The target is an anti-sigma factor antagonist from Sporosarcina.

Target sequence: MADIEILDNGILVATLRGELDNHKANRIRTQISASIFTGQVRAVIWNLEGLGFMDSAGIGLILGRMRDLAPTGGETLILNPSTTMEKIFNFSGLGPNIRHCTVDMAIGEIGGVLHEQ

Starting binder sequence: SFVERLWRPLVDQIRRFARESKDPDDKEFLRYAAKIFRGVAKSDDLTDEDKLKRGEPIAKSLEEYRAEQAAAS

Backbone model:
């Protein structure tokens, strides 16, 4: 189960809840990739609050969208992973992308970075 | 493929650490990590380049884990 919200400033917030099977992951992938490709989305926030488990489909979803954002230098933040998921992210080199904060605080952080142009 | 030949030793090493660990929380984490990373290596959503890019930090983390285990013994 996932909720997608695209903000006026080009930030997409994806809230992941419950199990994320391959069918749901594929639908989310297509939607987010299209929004990045068209220039509508320039940064992605993954809200993992309350999610206890993520399989490889979920990890692949996040990694693939980071690739989609790379041409524009777009930022990815991963919010509030469980202890187990945080270890996975750290083990794979994604520690710098992790935040323990509210969605609103993450939006503010990305907004501050974007002004550097 | 080259990607599978890179990733298989990494996953096998994680499984070895899981078997050898005496910390139940470490064993659980390492078993979960092995399952996840095996699935990432087989993902259709990721290109070979994406997978190779992820392999490097995982290998570094394994080196660090091994060094930490050696220092603790």
């Amino acid at each position: 189960m996932a909720d997608i919200e695209i903000l006026d400033n080009g930030i997409l917030v994806a809230t992941l809840r419950g199990e994320l099977d391959n069918h749901k992951a594929n639908r989310i992938r297509t939607q987010i990739s299209a929004s990045i490709f068209t220039g509508q989305v320039r940064a992605v926030i993954w809200n993992l609050e309350g999610l206890g488990f993520m399989d490889s489909a979920g990890i692949g979803l996040i990694l693939g969208r980071m690739r989609d954002l790379a041409p524009t230098g777009g930022e990815t933040l991963i919010l509030n992973p469980s202890t187990t998921m945080e270890k996975i992210f750290n083990f794979s080199g994604l520690g710098p992308n992790i935040r323990h904060c509210t969605v609103d605080m993450a939006i503010g952080e990305i907004g501050g970075v974007l002004h550097e142009q | 493929s080259f990607v599978e030949r890179l990733w298989r030793p990494l996953v096998d090493q994680i499984r070895r650490f899981a078997r050898e660990s005496k910390d139940p929380d470490d064993k659980e984490f390492l078993r979960y990590a092995a399952k996840i990373f095996r699935g990432v290596a087989k993902s259709d959503d990721l290109t070979d380049e994406d997978k190779l890019k992820r392999g490097e930090p995982i290998a570094k983390s394994l080196e660090e884990y091994r060094a930490e285990q050696a220092a603790a013994s």

All structures and binding outcomes described here were predicted computationally, and none was measured in an assay.

## Variant 1: Phe37Leu and Leu46Lys

Binder Phe37, in helix 2, packed against target Ile88, Phe91 and Ser92, while Leu46, in the following loop, touched target Leu63. Together, the mutations sharply decreased the predicted affinity. No reliable bound structure emerged, and the starting design remained the parent sequence. Shrinking one hydrophobic side chain and putting a charge on another probably undermined nonpolar packing, though either could have been responsible.

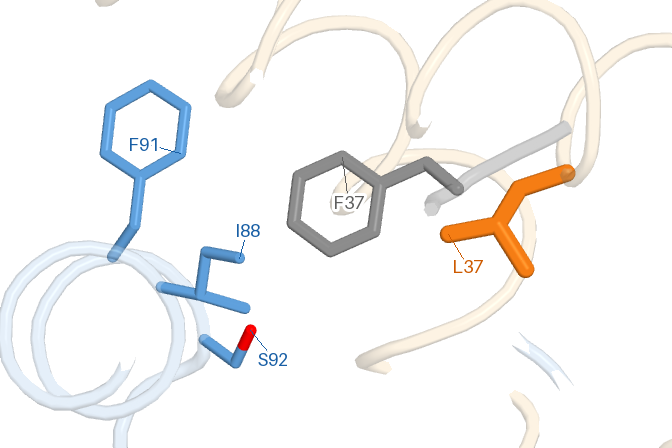
Phe37Leu is shown near target Ile88, Phe91 and Ser92, with the old side chain gray, the new one orange and the target's residues blue. Throughout, dashed lines are the polar contacts of just the one model drawn; the discussion ignores those that don't recur across predictions.

## Variant 2: Phe29Leu and Ser61Pro

In helix 2, Phe29 lay against target Lys87, Ile88 and Phe91. In helix 3, Ser61 touched target Phe91 and hydrogen-bonded to its backbone. The predictions suggested that these mutations would render the binder far less potent, and they were dropped. The model could not place the variant with confidence. Proline lacks serine's hydroxyl and tends to distort helices, which may have compounded the loss of the aromatic ring.

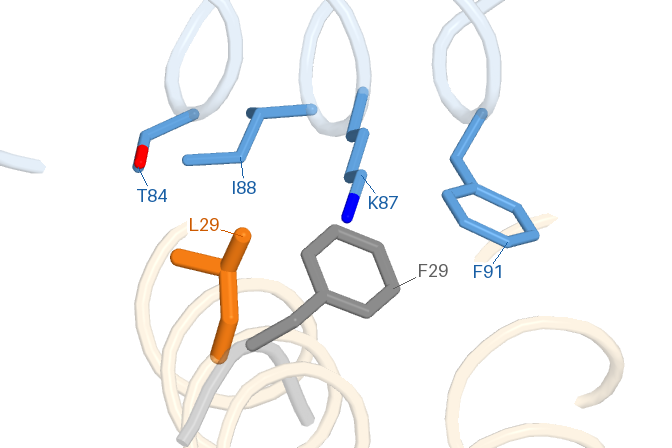
Phe29Leu is shown with target Thr84, Lys87, Ile88 and Phe91.

## Variant 3: Phe37Asp and Leu62Pro

Phe37 and the helix 3 residue Leu62 both rested on target Phe91, with Phe37 also reaching Ile88 and Ser92. Replacing them greatly weakened predicted binding, so the parent sequence stood. No convincing complex formed in the model. A carboxylate is costly to bury against hydrophobic residues, and proline probably strained the helix.

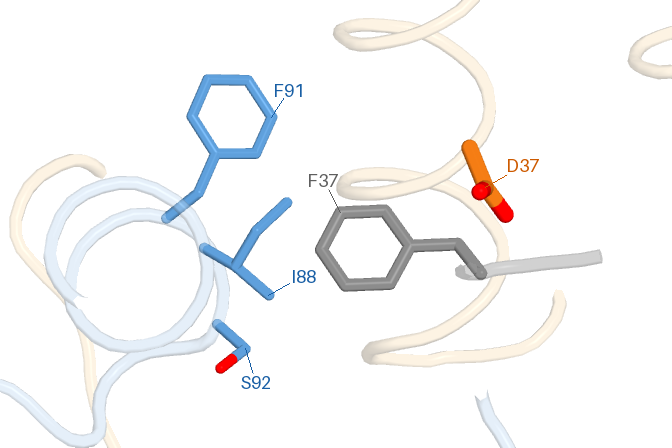
Phe37Asp, laid onto the parent sequence's pose, is shown beside target Ile88, Phe91 and Ser92.

## Variant 4: Ile36Ala and Ile58Val

Ile36 in helix 2 contacted target Asp55 and Ile59, and Ile58 in helix 3 contacted target Phe91 and Ser92. Under these mutations the computed affinity moved downward, and neither was kept. Ala36 only grazed target Ser56 and Ile59, and Val58 scarcely reached Phe91. The binder shifted, losing the contact of Phe37 with target Ile88 and the hydrogen bond from Arg54 to the target's Ser92 backbone. The shorter side chains apparently left the interface underfilled.

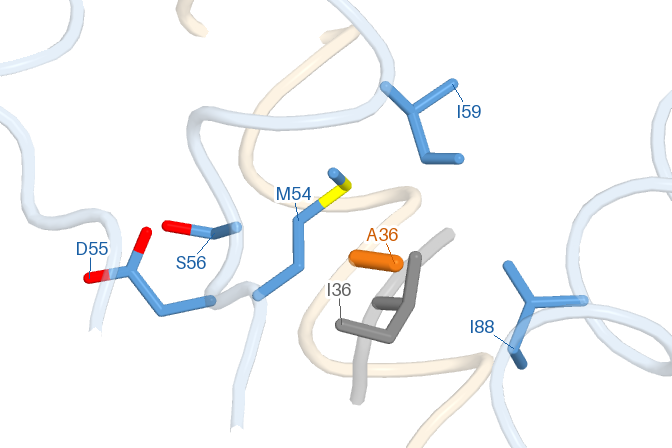
Ile36Ala is shown with target Met54, Asp55, Ser56, Ile59 and Ile88.

## Variant 5: Phe29Leu and Leu62Ala

Phe29 and Leu62 met target Phe91 from different helices, and Phe29 also covered Lys87 and Ile88. Against the target, this variant showed a large loss in predicted affinity and was set aside. Its binding mode was unresolved. Both mutations removed hydrophobic bulk around the same target ring, a plausible cause even without a proline involved.

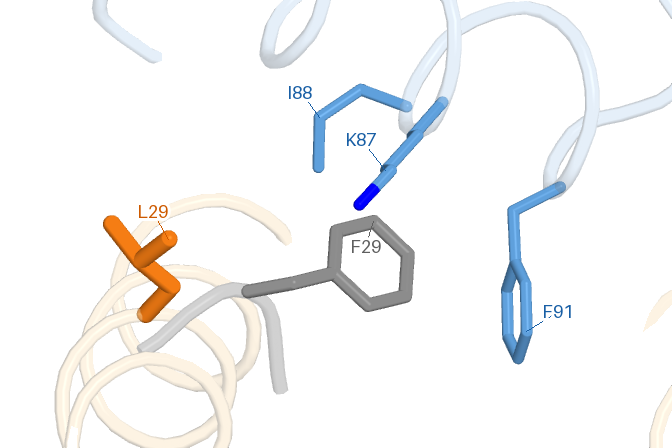
Phe29Leu, superimposed on the parent sequence's pose, is shown beside target Lys87, Ile88 and Phe91.

## Variant 6: Ile36Asn and Ser61Phe

Ile36 sat against target Asp55 and Ile59, while Ser61 bonded to the backbone of target Phe91. The modelled consequence for complex formation was a severe loss, and the parent sequence was retained. There was no trustworthy structure to inspect. Asparagine probably suited the Ile59 surface poorly, and phenylalanine replaced a small hydrogen-bond donor with a ring that may not have fitted.

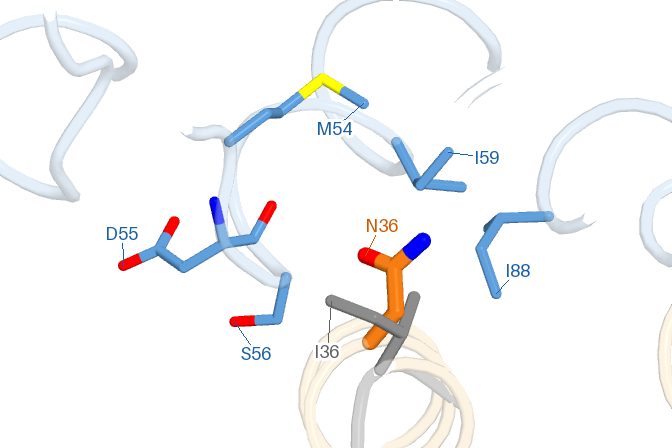
Ile36Asn is shown among target Met54, Asp55, Ser56, Ile59 and Ile88.

## Variant 7: Ile36Leu and Asp45Lys

Alongside Ile36, with its contacts to target Asp55 and Ile59, this variant altered the loop residue Asp45. That aspartate touched target Arg29, formed a salt bridge with Arg65 and hydrogen-bonded through its backbone to Arg67. The changes strongly decreased the expected affinity and were discarded. Docking was uncertain. Lysine would plausibly be repelled by the arginines, although leucine's different branching may also have mattered.

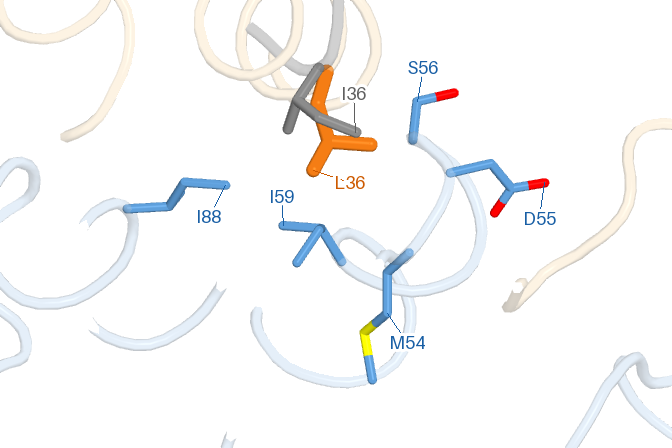
Ile36Leu is shown with target Met54, Asp55, Ser56, Ile59 and Ile88.

## Variant 8: Asp45Phe

Here Asp45, facing target Arg29, Arg65 and Arg67, was mutated alone. Phenylalanine was predicted to make the binder much less potent, leaving the parent sequence unchanged. The model found no dependable arrangement of the two chains. A ring with no polar group probably offered too little to this polar patch to make up for the aspartate.

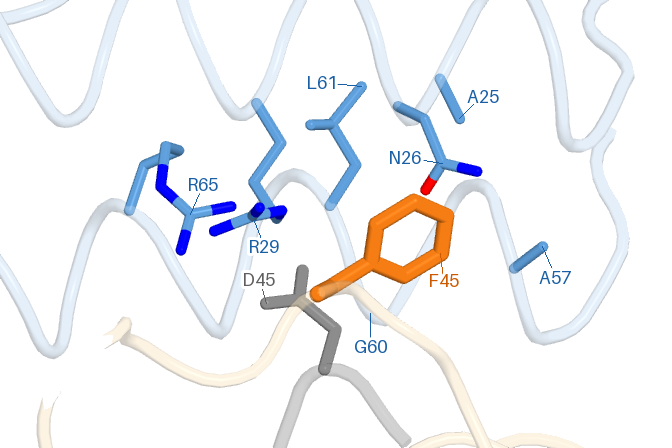
Asp45Phe is shown with target Ala25, Asn26, Arg29, Ala57, Gly60, Leu61 and Arg65.

## Variant 9: Tyr32Phe and Arg54Glu

Tyr32 in helix 2 packed against target Phe53, Thr84 and Ile88 and hydrogen-bonded to the Met54 backbone. Arg54 in helix 3 touched target Leu63 and bonded to the Ser92 backbone. The pair had little effect on predicted binding and was not adopted.

Both hydrogen bonds disappeared, but Phe32 kept the packing and added target Met85, while Glu54 stayed on Leu63 and formed a salt bridge with Arg67. Binder Asp50 lost its own bridge to that arginine, and Phe37 and Ile58 came off target Ser92. The gains and losses seem to have cancelled.

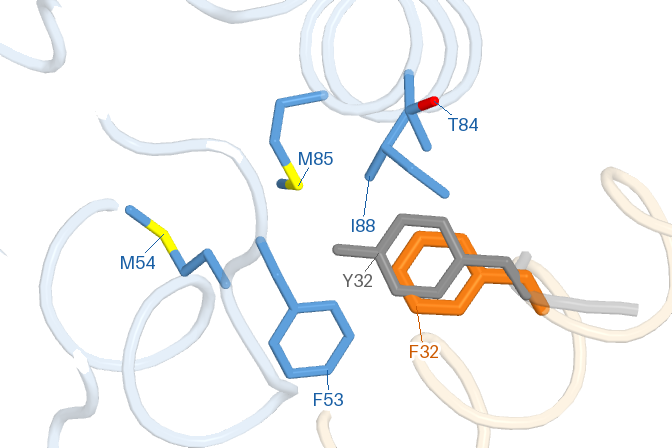
Tyr32Phe is shown with target Phe53, Met54, Thr84, Met85 and Ile88.

## Variant 10: Phe29Asn and Arg54Asn

Phe29 covered target Lys87, Ile88 and Phe91, and Arg54 spanned target Leu63 and Ser92. With asparagine at both positions, the computed affinity fell steeply, and the variant was rejected. No credible complex was obtained. Since position 54 had accepted glutamate in the previous pair, the missing Phe29 ring was the likelier cause, though this was not isolated.

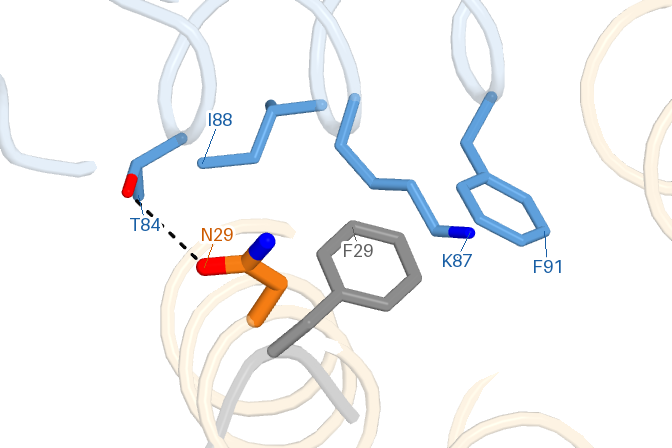
Phe29Asn is shown with target Thr84, Lys87, Ile88 and Phe91.

## Variant 11: Val40Tyr and Thr47Pro

Val40 in helix 2 touched target Ile59, and Thr47 in the loop just brushed target Arg67. This variant showed a heavy loss in modelled affinity and went no further. Its position on the target was ill defined. Tyrosine may have been too large for the space beside Ile59, or proline may have reshaped the loop.

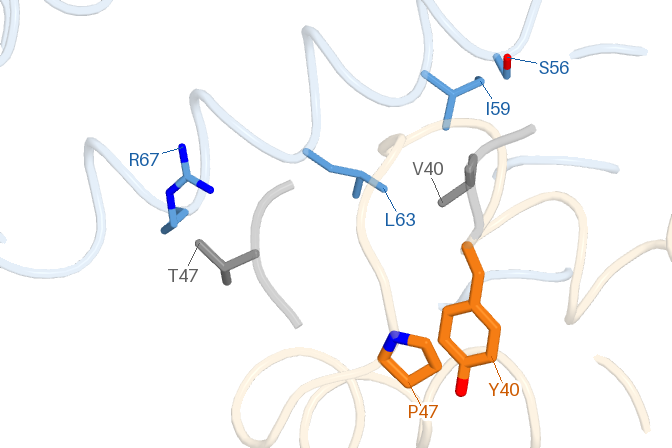
Val40Tyr and Thr47Pro, laid onto the parent sequence's pose, are shown with target Ser56, Ile59, Leu63 and Arg67.

## Variant 12: Pro57Tyr

Pro57 sat within helix 3, against target Ser92. The predicted consequence for complex formation was a large gain, and this variant became the parent sequence. Tyr57 kept the Ser92 contact and extended to target Gly93, while binder Asp50 stopped packing against target Arg67. Glycine leaves its backbone exposed, so it probably gave the ring a surface to lie on. Removing a proline may also have steadied the helix.

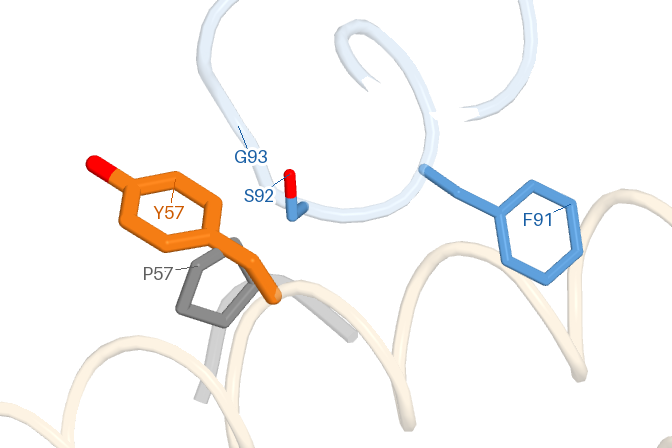
Pro57Tyr is shown with target Phe91, Ser92 and Gly93.

## Variant 13: Tyr32Leu and Val40Leu

Tyr32 contacted target Phe53, Thr84, Ile88 and the Met54 backbone, and Val40 touched Ile59. Together, the leucines increased the predicted affinity, and both entered the parent sequence.

Leu32 retained only target Phe53 and Ile88, whereas Leu40 reached Leu63 as well as Ile59. Binder Ile36 gained contacts with target Met85 and Ile88, and Glu49 paired with target Arg67 as Asp45 let go of it. Helix 2 may have settled more snugly onto the hydrophobic surface, but neither mutation could be credited alone.

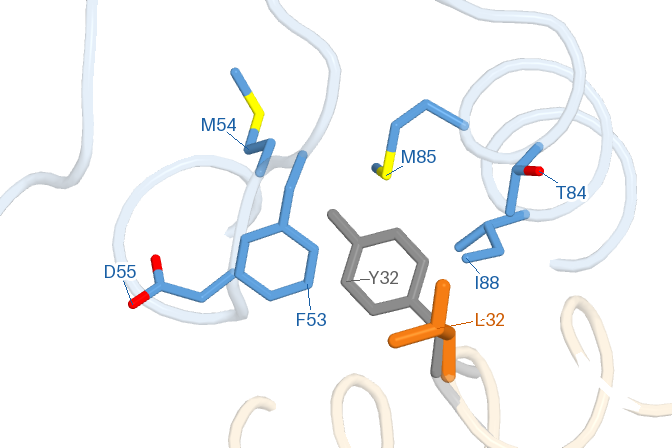
Tyr32Leu is shown with target Phe53, Met54, Asp55, Thr84, Met85 and Ile88.

## Variant 14: Glu28Asn and Phe37Met

Glu28 in helix 2 made no persistent contact with the target, while Phe37 packed against target Ile88, Phe91 and Ser92. The model suggested a less potent binder, and the mutations were not kept.

Asn28 also stayed clear, and Met37 held only Ser92. Binder Leu40 traded target Leu63 for Ser56, Ile36 lost target Met85, and Asp45 picked up target Gly60. Flexible methionine was probably a poor substitute for the flat ring, consistent with the earlier variants at position 37.

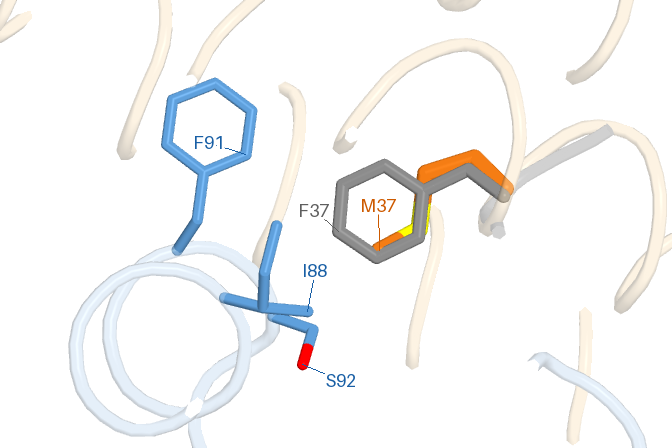
Phe37Met is shown with target Ile88, Phe91 and Ser92.

## Variant 15: Asp45Gln

Asp45 now lay against target Arg29 and formed salt bridges with it and Arg65. Glutamine had essentially no effect on predicted binding, so aspartate stayed. Gln45 lost the bridges but touched target Arg29 and Gly60 and hydrogen-bonded to the target's Leu61 backbone. A neutral polar group could apparently compensate for the charge.

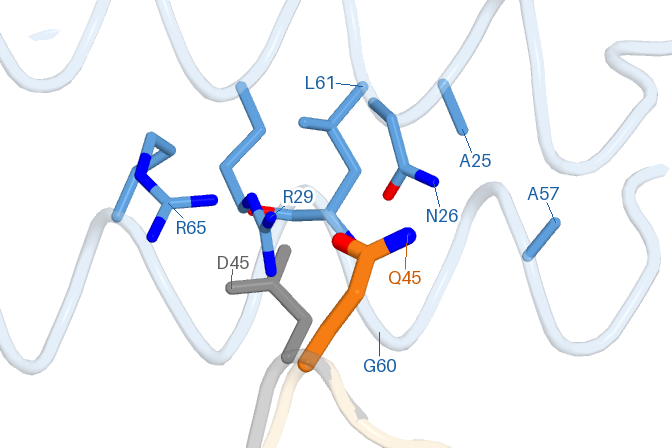
Asp45Gln is shown with target Ala25, Asn26, Arg29, Ala57, Gly60, Leu61 and Arg65.

## Variant 16: Ser43Asn and Gly55Ala

Neither Ser43 in the loop nor Gly55 in helix 3 touched the target consistently. Under these mutations the expected affinity moved upward, and both were carried forward.

Asn43 hydrogen-bonded to the backbone of target Ser56, while Ala55 remained off the interface. Binder Asp45 recovered its salt bridge and backbone hydrogen bond with target Arg67, Glu49 lost its bridge there, and Ile36 left target Ile59. The new bond may have anchored the loop, and alanine may have stabilized the helix, but their contributions were not separated.

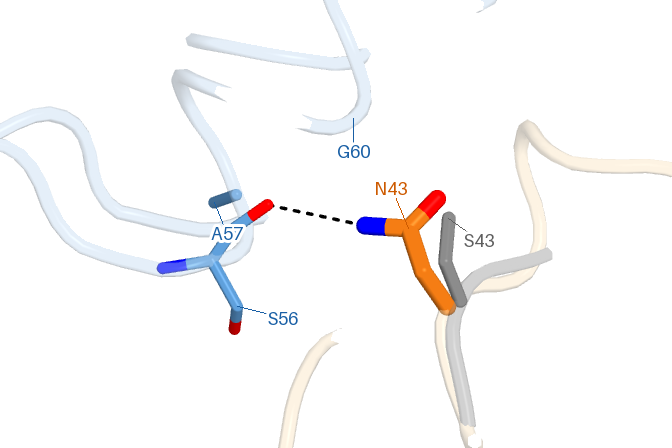
Ser43Asn is shown with target Ser56, Ala57 and Gly60.

## Variant 17: Asp45Tyr

Asp45 by then formed salt bridges with target Arg29, Arg65 and Arg67, and its backbone bonded to Arg67. The variant showed no appreciable change in predicted affinity and was not adopted.

Tyr45 kept the backbone bond, packed against target Asn26 and Arg29, and hydrogen-bonded to Asn26. Binder Asp50 regained its packing against target Arg67, while Asn43 lost its bond to target Ser56. The hydroxyl may explain why tyrosine was tolerated where phenylalanine was not, although the parent sequence had also changed in between.

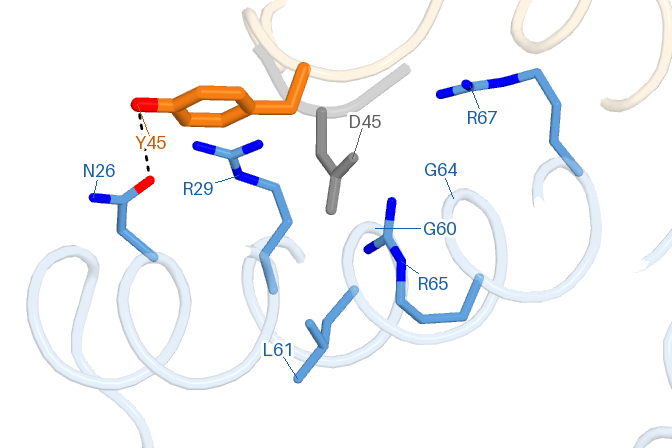
Asp45Tyr is shown with target Asn26, Arg29, Gly60, Leu61, Gly64, Arg65 and Arg67.

## The resulting design

The best design was variant 16, carrying Tyr32Leu, Val40Leu, Ser43Asn, Gly55Ala and Pro57Tyr. It was predicted to bind far better than the starting design, with a confidently modelled interface.

Final binder sequence: SFVERLWRPLVDQIRRFARESKDPDDKEFLRLAAKIFRGLAKNDDLTDEDKLKRAEYIAKSLEEYRAEQAAAS

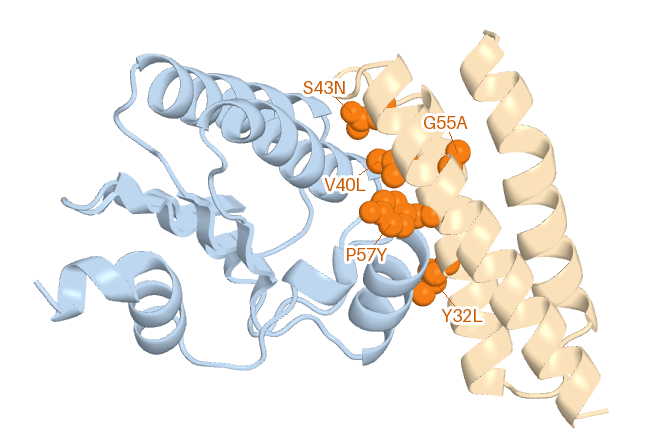
The final complex is shown with the target pale blue, the binder pale orange and the side chains that differ from the start as orange spheres.

## What the target wants from a binder

The predictions favored a well-filled hydrophobic interface around target Ile88, Phe91 and Ser92. Binder Phe29 and Phe37 supplied aromatic rings, Ile36 and Ile58 added aliphatic bulk, and Ile14, Ser61, Leu62 and Tyr65 helped surround Phe91, with Ser61 also bonding to its backbone. The clearest single gain came from tyrosine at position 57, over target Ser92 and Gly93. Leucines at 32 and 40 were favored as a pair, and Leu40 and Leu46 covered target Leu63.

At the polar edge, the predictions favored Asn43, together with Ala55, and a hydrogen-bonding side chain at position 45. Aspartate there engaged the target's arginines, with Asp50 also pairing with Arg67, but glutamine and tyrosine did about as well. Phenylalanine at 45 was disfavored, as was a variant carrying lysine there.

The predictions also argued against shrinking the core hydrophobic residues or making them polar, against prolines in helix 3, and against bulky rings at positions 40 and 61. Most of those warnings came from paired mutations, so the blame on any one residue remains an inference.